# Minibinder mutations against a PIN domain nuclease

The target is the PIN domain nuclease of a toxin-antitoxin system from Cytophagales.

Target sequence: MKGYLLDAHIFLNAYSKPEKISRKITRIIMGSSPKYISAISLIEIAQLFETKPKEIKATAPLSTFIDQALSDLQVQVLAITTDHAQRFYEIQLVEEHRDPFDRIIIAQAASTGFTVLSDDRKFAHYPISLLSNRD

Starting binder: SEEEEKEEMDEITGNFLQYFAEVARSDPNLTPEQKALLAKVQALIDAGADGYAEAKRLIEQLFASIKAQ

Backbone model:
């Protein structure tokens, strides 16, 4: 079964700033294919709420915001398994790729075969499926 | 306040629903049945937050029917 793995920014924008999402990705998000967000991306969202509050227009508690977004977008949380940890350990990062959240997402995408939805061009350097708003 | 929080979350949901309805409306190949469903979605969004749960269900149905073509 094919599925999609949303990064934190695609997830947040699809819910709170949907005009930033391409029509193609919108059809995927509203479609019937399984959609996931990594459990680590929830931590990244928490950091965005803490460090960039002007970019997130919400006064509701973080948990309320995330629960409603998951429900409205029909996105499931993808847990981090021991296989994902093994692949994380094995991944050789290209260039100076310092974002540990990206490394976990790459490991999960490699393990599941899910297509990553992200505008981050650095994902294109890895043997995973990637779709961006520009595609 | 809890009242403020609820109003803000309802606004986000309404904006999300309206945008996805607009994406569906822009499809040049909608059937008459799909157009009728979209009109029902729009009426539910226009009626306010009490209609959002049903509007979401119908939008999901609408996008599923578009993909099946």
């Amino acid at each position: 079964m094919k599925g999609y793995l949303l990064d934190a920014h695609i997830f947040l924008n699809a819910y709170s700033k949907p005009e930033k999402i391409s029509r193609k990705i919108t059809r995927i998000i509203m479609g019937s294919s399984p959609k996931y967000i990594s459990a680590i991306s929830l931590i990244e969202i928490a950091q965005l709420f803490e460090t960039k509050p002007k970019e997130i227009k919400a006064t509701a508690p973080l948990s309320t915001f995330i629960d409603q977004a998951l429900s409205d977008l029909q996105v499931q949380v993808l847990a981090i398994t021991t296989d994902h940890a093994q692949r994380f350990y094995e991944i050789q990062l290209v260039e100076e790729h310092r974002d540990p959240f990206d490394r976990i997402i790459i490991a999960q995408a490699a393990s599941t075969g899910f297509t990553v939805l992200s505008d981050d061009r650095k994902f294109a350097h890895y043997p995973i499926s990637l779709l961006s708003n520009r595609d | 306040s809890e009242e403020e929080e609820k109003e803000e979350m309802d606004e986000i949901t309404g904006n999300f629903l309206q945008y996805f309805a607009e994406v569906a409306r822009s499809d040049p190949n909608l059937t008459p049945e799909q157009k009728a469903l979209l009109a029902k979605v729009q009426a539910l969004i226009d009626a306010g937050a009490d209609g959002y749960a049903e509007a979401k269900r119908l939008i999901e149905q609408l996008f599923a029917s578009i993909k099946a073509q």

All structures and effects here are computed rather than measured, with each effect drawn from a comparison of predicted interfaces.

## Along the binder's first helix

Problem: What does Tyr19Met, in helix 1, do to the starting binder?

Solution: It is predicted to be harmful. The tyrosine rests against target Pro18 and Glu19 and hydrogen-bonds to the backbone of target Ile21. With methionine the binder cannot be placed reliably, so this version of the interface may depend on those contacts.

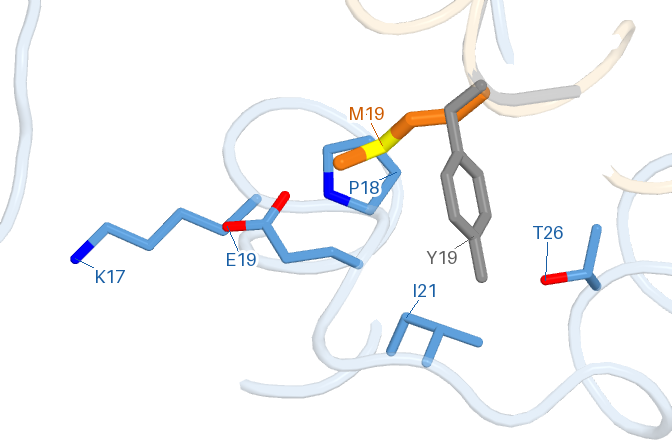
Tyr19Met overlaid on the earlier pose, with the old side chain gray, the new one orange, and target Pro18, Glu19 and Ile21 blue. The close-ups each come from a single predicted structure, whose polar contacts are dashed; only those that persist from model to model count as bonds in the text.

Problem: How does Tyr19Ile fare at the same site?

Solution: This too is predicted to be harmful, and the starting design remains the running best. The binding geometry is again uncertain, suggesting that hydrophobic bulk alone does not replace tyrosine here.

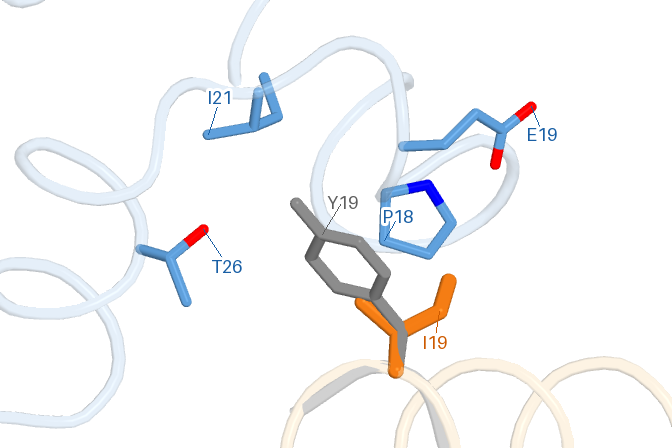
Tyr19Ile overlaid on the earlier pose, beside target Pro18, Glu19, Ile21 and Thr26.

Problem: What follows from Glu8Tyr, earlier in helix 1?

Solution: The prediction is a harmless change, which is not kept. Glutamate hydrogen-bonds to target Ala58 and Thr59, whereas tyrosine reaches the backbone of target Ile56 and Lys57 and lies along the same loop. Hydrogen bonds elsewhere come and go, and the exchanges appear to balance.

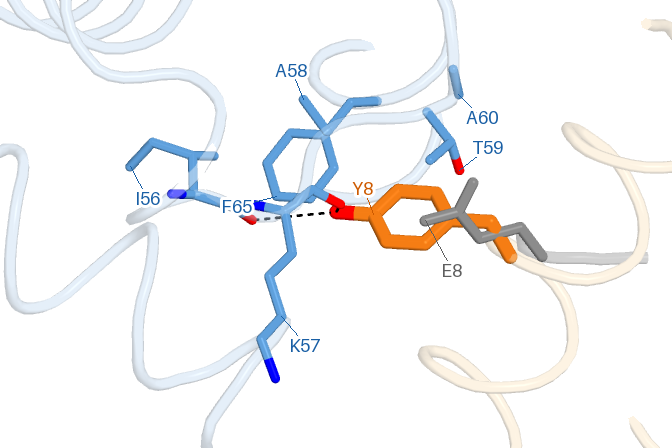
Glu8Tyr with the target stretch from Ile56 to Ala60.

## The two ends of the interface

Problem: Lys67Glu reverses a charge near the end of helix 3. What is the effect?

Solution: The mutation is predicted to be helpful, and this mutant becomes the running best. Lysine hydrogen-bonds to target Ser33. Glutamate instead sits against target Gly31 and Ser32, bonding to both the backbone and side chain of Ser32. This loop seems to suit a hydrogen-bond acceptor.

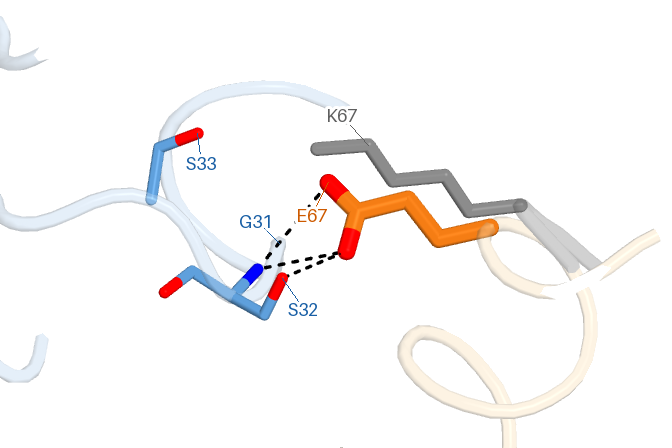
Lys67Glu beside target Gly31, Ser32 and Ser33.

Problem: With Glu67 in place, what does Met9Glu do in helix 1?

Solution: It is predicted to be very harmful. Methionine nestles among target Ala60, Phe65 and Gln68, while the mutant has no dependable placement. A likely cause is the cost of burying a negative charge against this largely nonpolar patch.

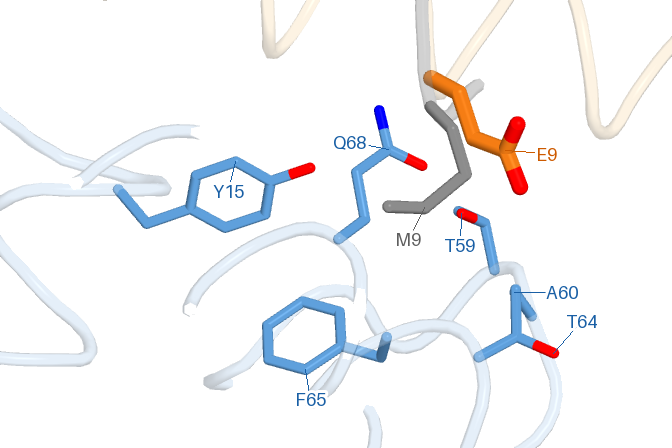
Met9Glu among target Tyr15, Ala60, Phe65 and Gln68.

Problem: Does Glu5Ala, one helical turn earlier, matter?

Solution: The mutation is expected to be harmless and is not carried forward. Glutamate touches target Ala60, and alanine touches both Thr59 and Ala60, so contact with this loop apparently needs no charge at binder position 5.

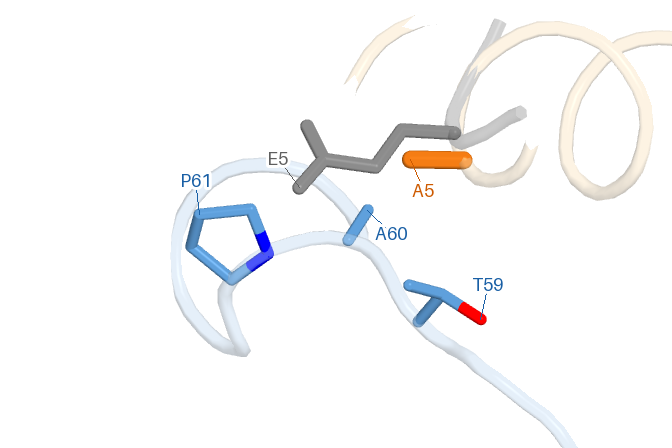
Glu5Ala beside target Thr59, Ala60 and Pro61.

Problem: What about the neighboring mutation Glu4Asn?

Solution: It is predicted to be neutral, leaving the running best unchanged. Neither side chain keeps a consistent contact with the target, which probably explains the indifference.

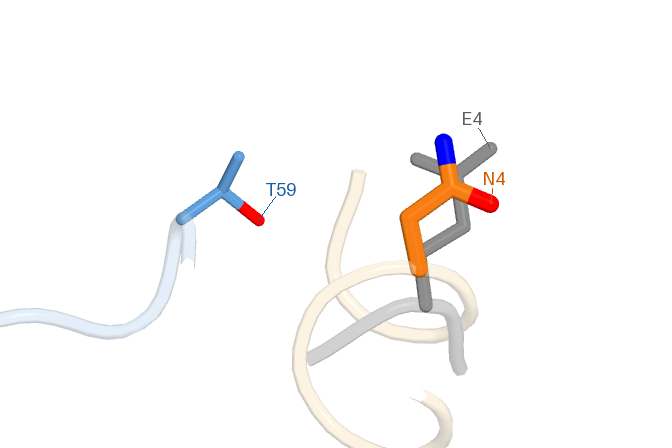
Glu4Asn shown with target Thr59.

## The target-facing sides of helices 1 and 3

Problem: Phe16Lys replaces a ring with a charged chain midway along helix 1. How does it compare?

Solution: The swap is predicted to be harmless, though it is not adopted. Phenylalanine lies against target Tyr15 and Asp72. Lysine hydrogen-bonds to the backbone of that tyrosine, touches target Pro18 and forms a salt bridge with Asp72. These contacts may compensate for the missing ring.

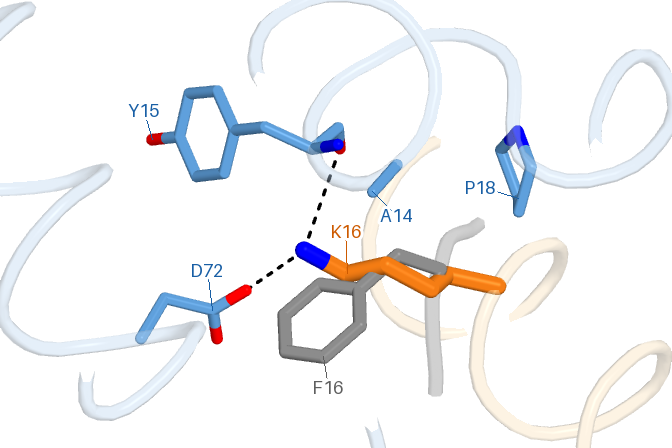
Phe16Lys with target Ala14, Tyr15, Pro18 and Asp72.

Problem: What comes of Lys56Ala in helix 3?

Solution: A harmful effect is predicted. In the running best, the lysine leans on target Asp72 and makes a salt bridge with it. Alanine offers neither the reach nor the charge, which may be why the mutant's docking is uncertain.

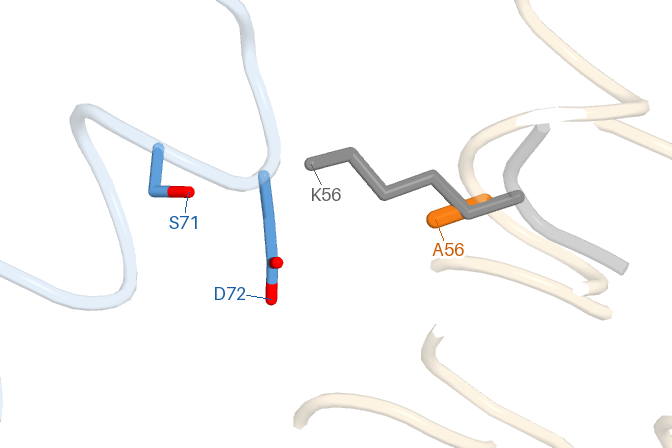
Lys56Ala beside target Ser71 and Asp72.

Problem: How does Glu67Arg affect the end of helix 3?

Solution: It is predicted to be strongly harmful, so Glu67 stays. Glutamate engages target Gly31 and Ser32, but arginine yields no trustworthy arrangement of the complex. Both lysine and arginine rank below glutamate, consistent with a site that prefers an acceptor to a positively charged donor.

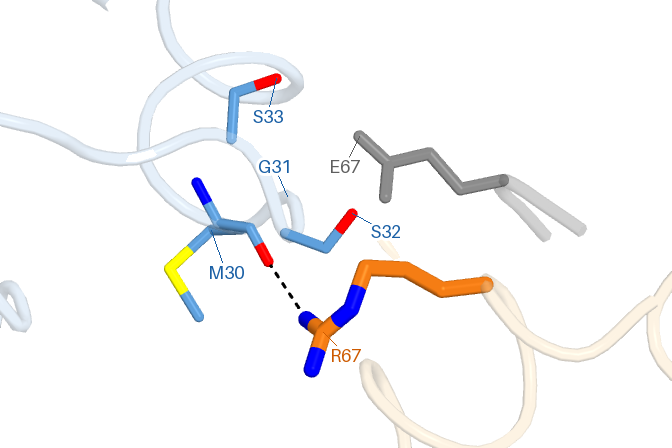
Glu67Arg with target Met30, Gly31, Ser32 and Ser33.

Problem: What does Asn15Ala do in the middle of helix 1?

Solution: The prediction is that it is harmful, and it is set aside. Asparagine only grazes target Pro18, and alanine makes no lasting contact. Elsewhere, binder Ser26 gains a hydrogen bond to target Arg23, while binder Phe20 loses touch with target Ile29. These contacts do not clearly explain the result.

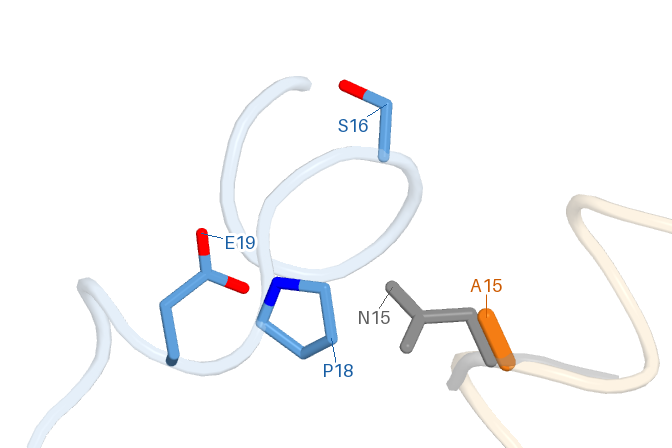
Asn15Ala near target Ser16, Pro18 and Glu19.

Problem: Glu60Arg reverses a charge in helix 3. What happens?

Solution: This mutation is predicted to be very helpful and gives the new running best. Glutamate merely rests on target Gln74. Arginine hydrogen-bonds to the backbone of target Ile29, Met30, Asp72 and Leu73, bonds to Gln74, and packs against Met30 and Gln74. Its long side chain ends in a group well suited to donating hydrogen bonds to backbone carbonyls. That network seems to outweigh repulsion from nearby target Lys35.

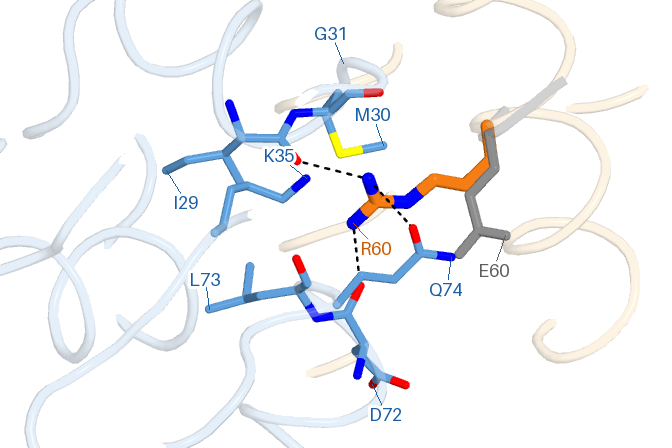
Glu60Arg among target Ile29, Met30, Lys35, Asp72, Leu73 and Gln74.

## Helix 1 near target Thr26

Problem: With Arg60 and Glu67 carried forward, what is the effect of Phe20Gln?

Solution: Predicted to be helpful, it joins the running best. Phenylalanine contacts target Thr26 and Met30, while glutamine keeps only Met30. Binder Tyr19 now reaches target Thr26 and binder Val23 meets target Arg27, although other contacts disappear, including the salt bridge from binder Asp27 to that arginine. Removing the ring may let the helix settle differently, but the contacts alone do not establish why this helps.

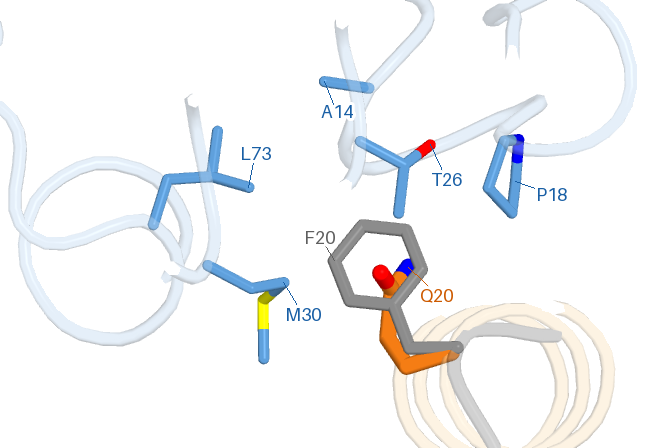
Phe20Gln with target Pro18, Thr26, Met30 and Leu73.

Problem: How does Tyr19Ala fare in this background?

Solution: It is predicted to be harmless, and tyrosine is retained. Alanine still touches target Pro18 but gives up Glu19, Thr26 and the backbone bond to Ile21. Methionine and isoleucine were tried before the mutations at binder positions 20, 60 and 67, so the newer interface may rely less on tyrosine. Alternatively, a small side chain may fit where those larger ones do not.

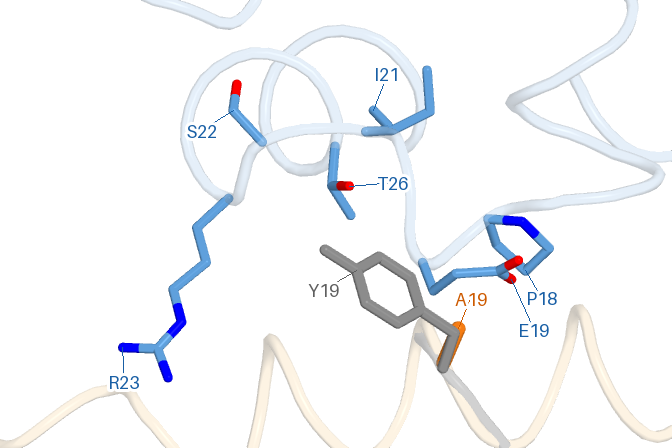
Tyr19Ala beside target Pro18, Glu19, Ile21 and Thr26.

## The early turns of helix 1

Problem: What does Met9Gln do to the running best?

Solution: The change is expected to be harmless and is not kept. Packing against target Ala60, Phe65 and Gln68 gives way to hydrogen bonds with target Tyr15 and Thr59. This points to charge, more than polarity, as the trouble with glutamate here, although the backgrounds differ.

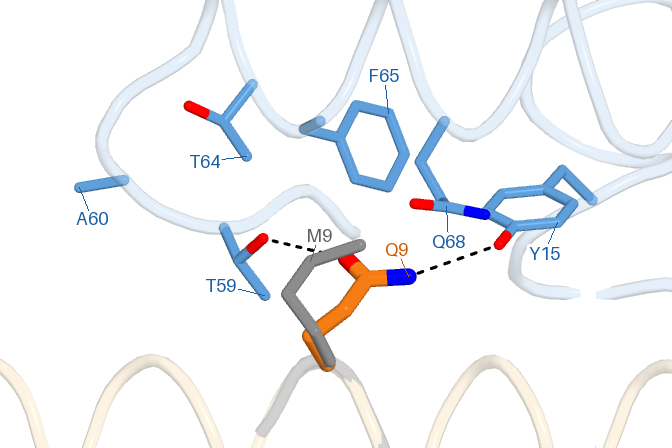
Met9Gln among target Tyr15, Thr59, Ala60, Phe65 and Gln68.

Problem: Thr13Val exchanges a hydroxyl for a methyl group. What results?

Solution: The predicted effect is neutral, and threonine stays. Its hydrogen bonds to target Tyr15 and Gln68 are replaced by glancing contacts with those residues and target Asp72. The bonds may add little overall, since polar groups must shed water to form them.

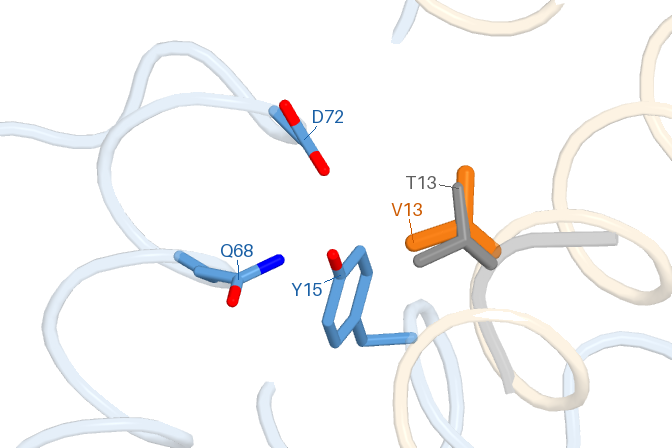
Thr13Val with target Tyr15, Gln68 and Asp72.

Problem: How does Glu4Thr compare with the running best?

Solution: It is predicted to be harmless and is not adopted. Glutamate now brushes target Thr59, while threonine has no steady partner. Binder Glu8 also loses some contacts with target Ala58 and Thr59, at no apparent cost.

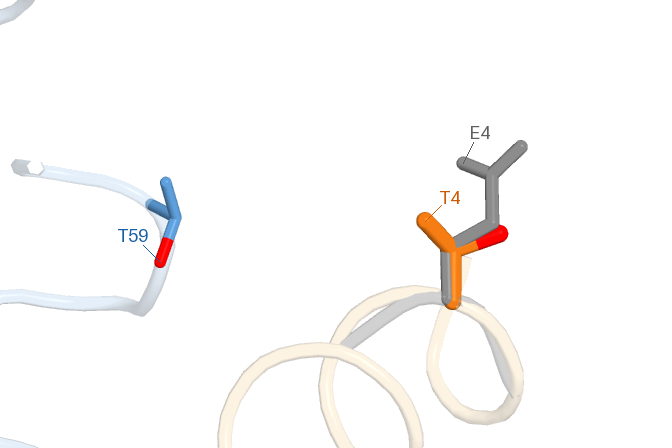
Glu4Thr shown with target Thr59.

## The whole interface

The best design overall carries Phe20Gln, Glu60Arg and Lys67Glu. It is predicted to be far better than the start, and its interface is modelled with confidence.

Final binder: SEEEEKEEMDEITGNFLQYQAEVARSDPNLTPEQKALLAKVQALIDAGADGYAEAKRLIRQLFASIEAQ

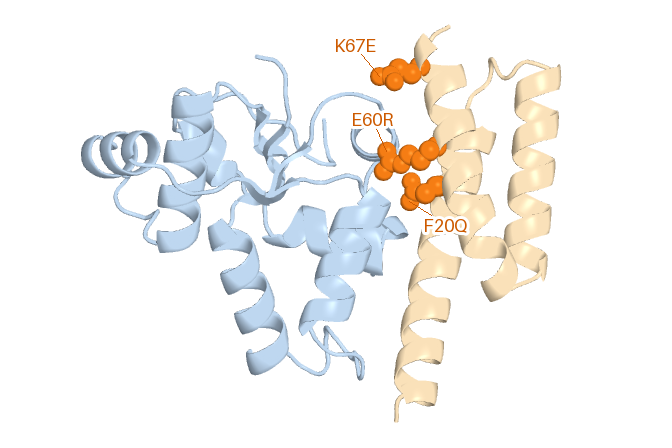
The final complex, with the target pale blue, the binder pale orange, and the side chains from Phe20Gln, Glu60Arg and Lys67Glu as orange spheres.

The predictions favor a binder anchored by polar side chains on helix 3. Position 60 does best with arginine, which links the target backbone around Met30 and Leu73. Position 67 favors glutamate, bonding to target Ser32, and position 56 favors lysine, paired with target Asp72.

On helix 1, they prefer glutamine to phenylalanine at position 20 and an uncharged side chain, methionine or glutamine, at position 9. Tyrosine is the safe choice at 19, although alanine is tolerated in the final background. Positions 4, 5, 8, 13 and 16 accept the substitutions tried.

The choices predicted to be worth avoiding are a positive charge at binder position 67, glutamate at 9, alanine at 15 or 56 and, at least in the starting background, methionine or isoleucine at 19.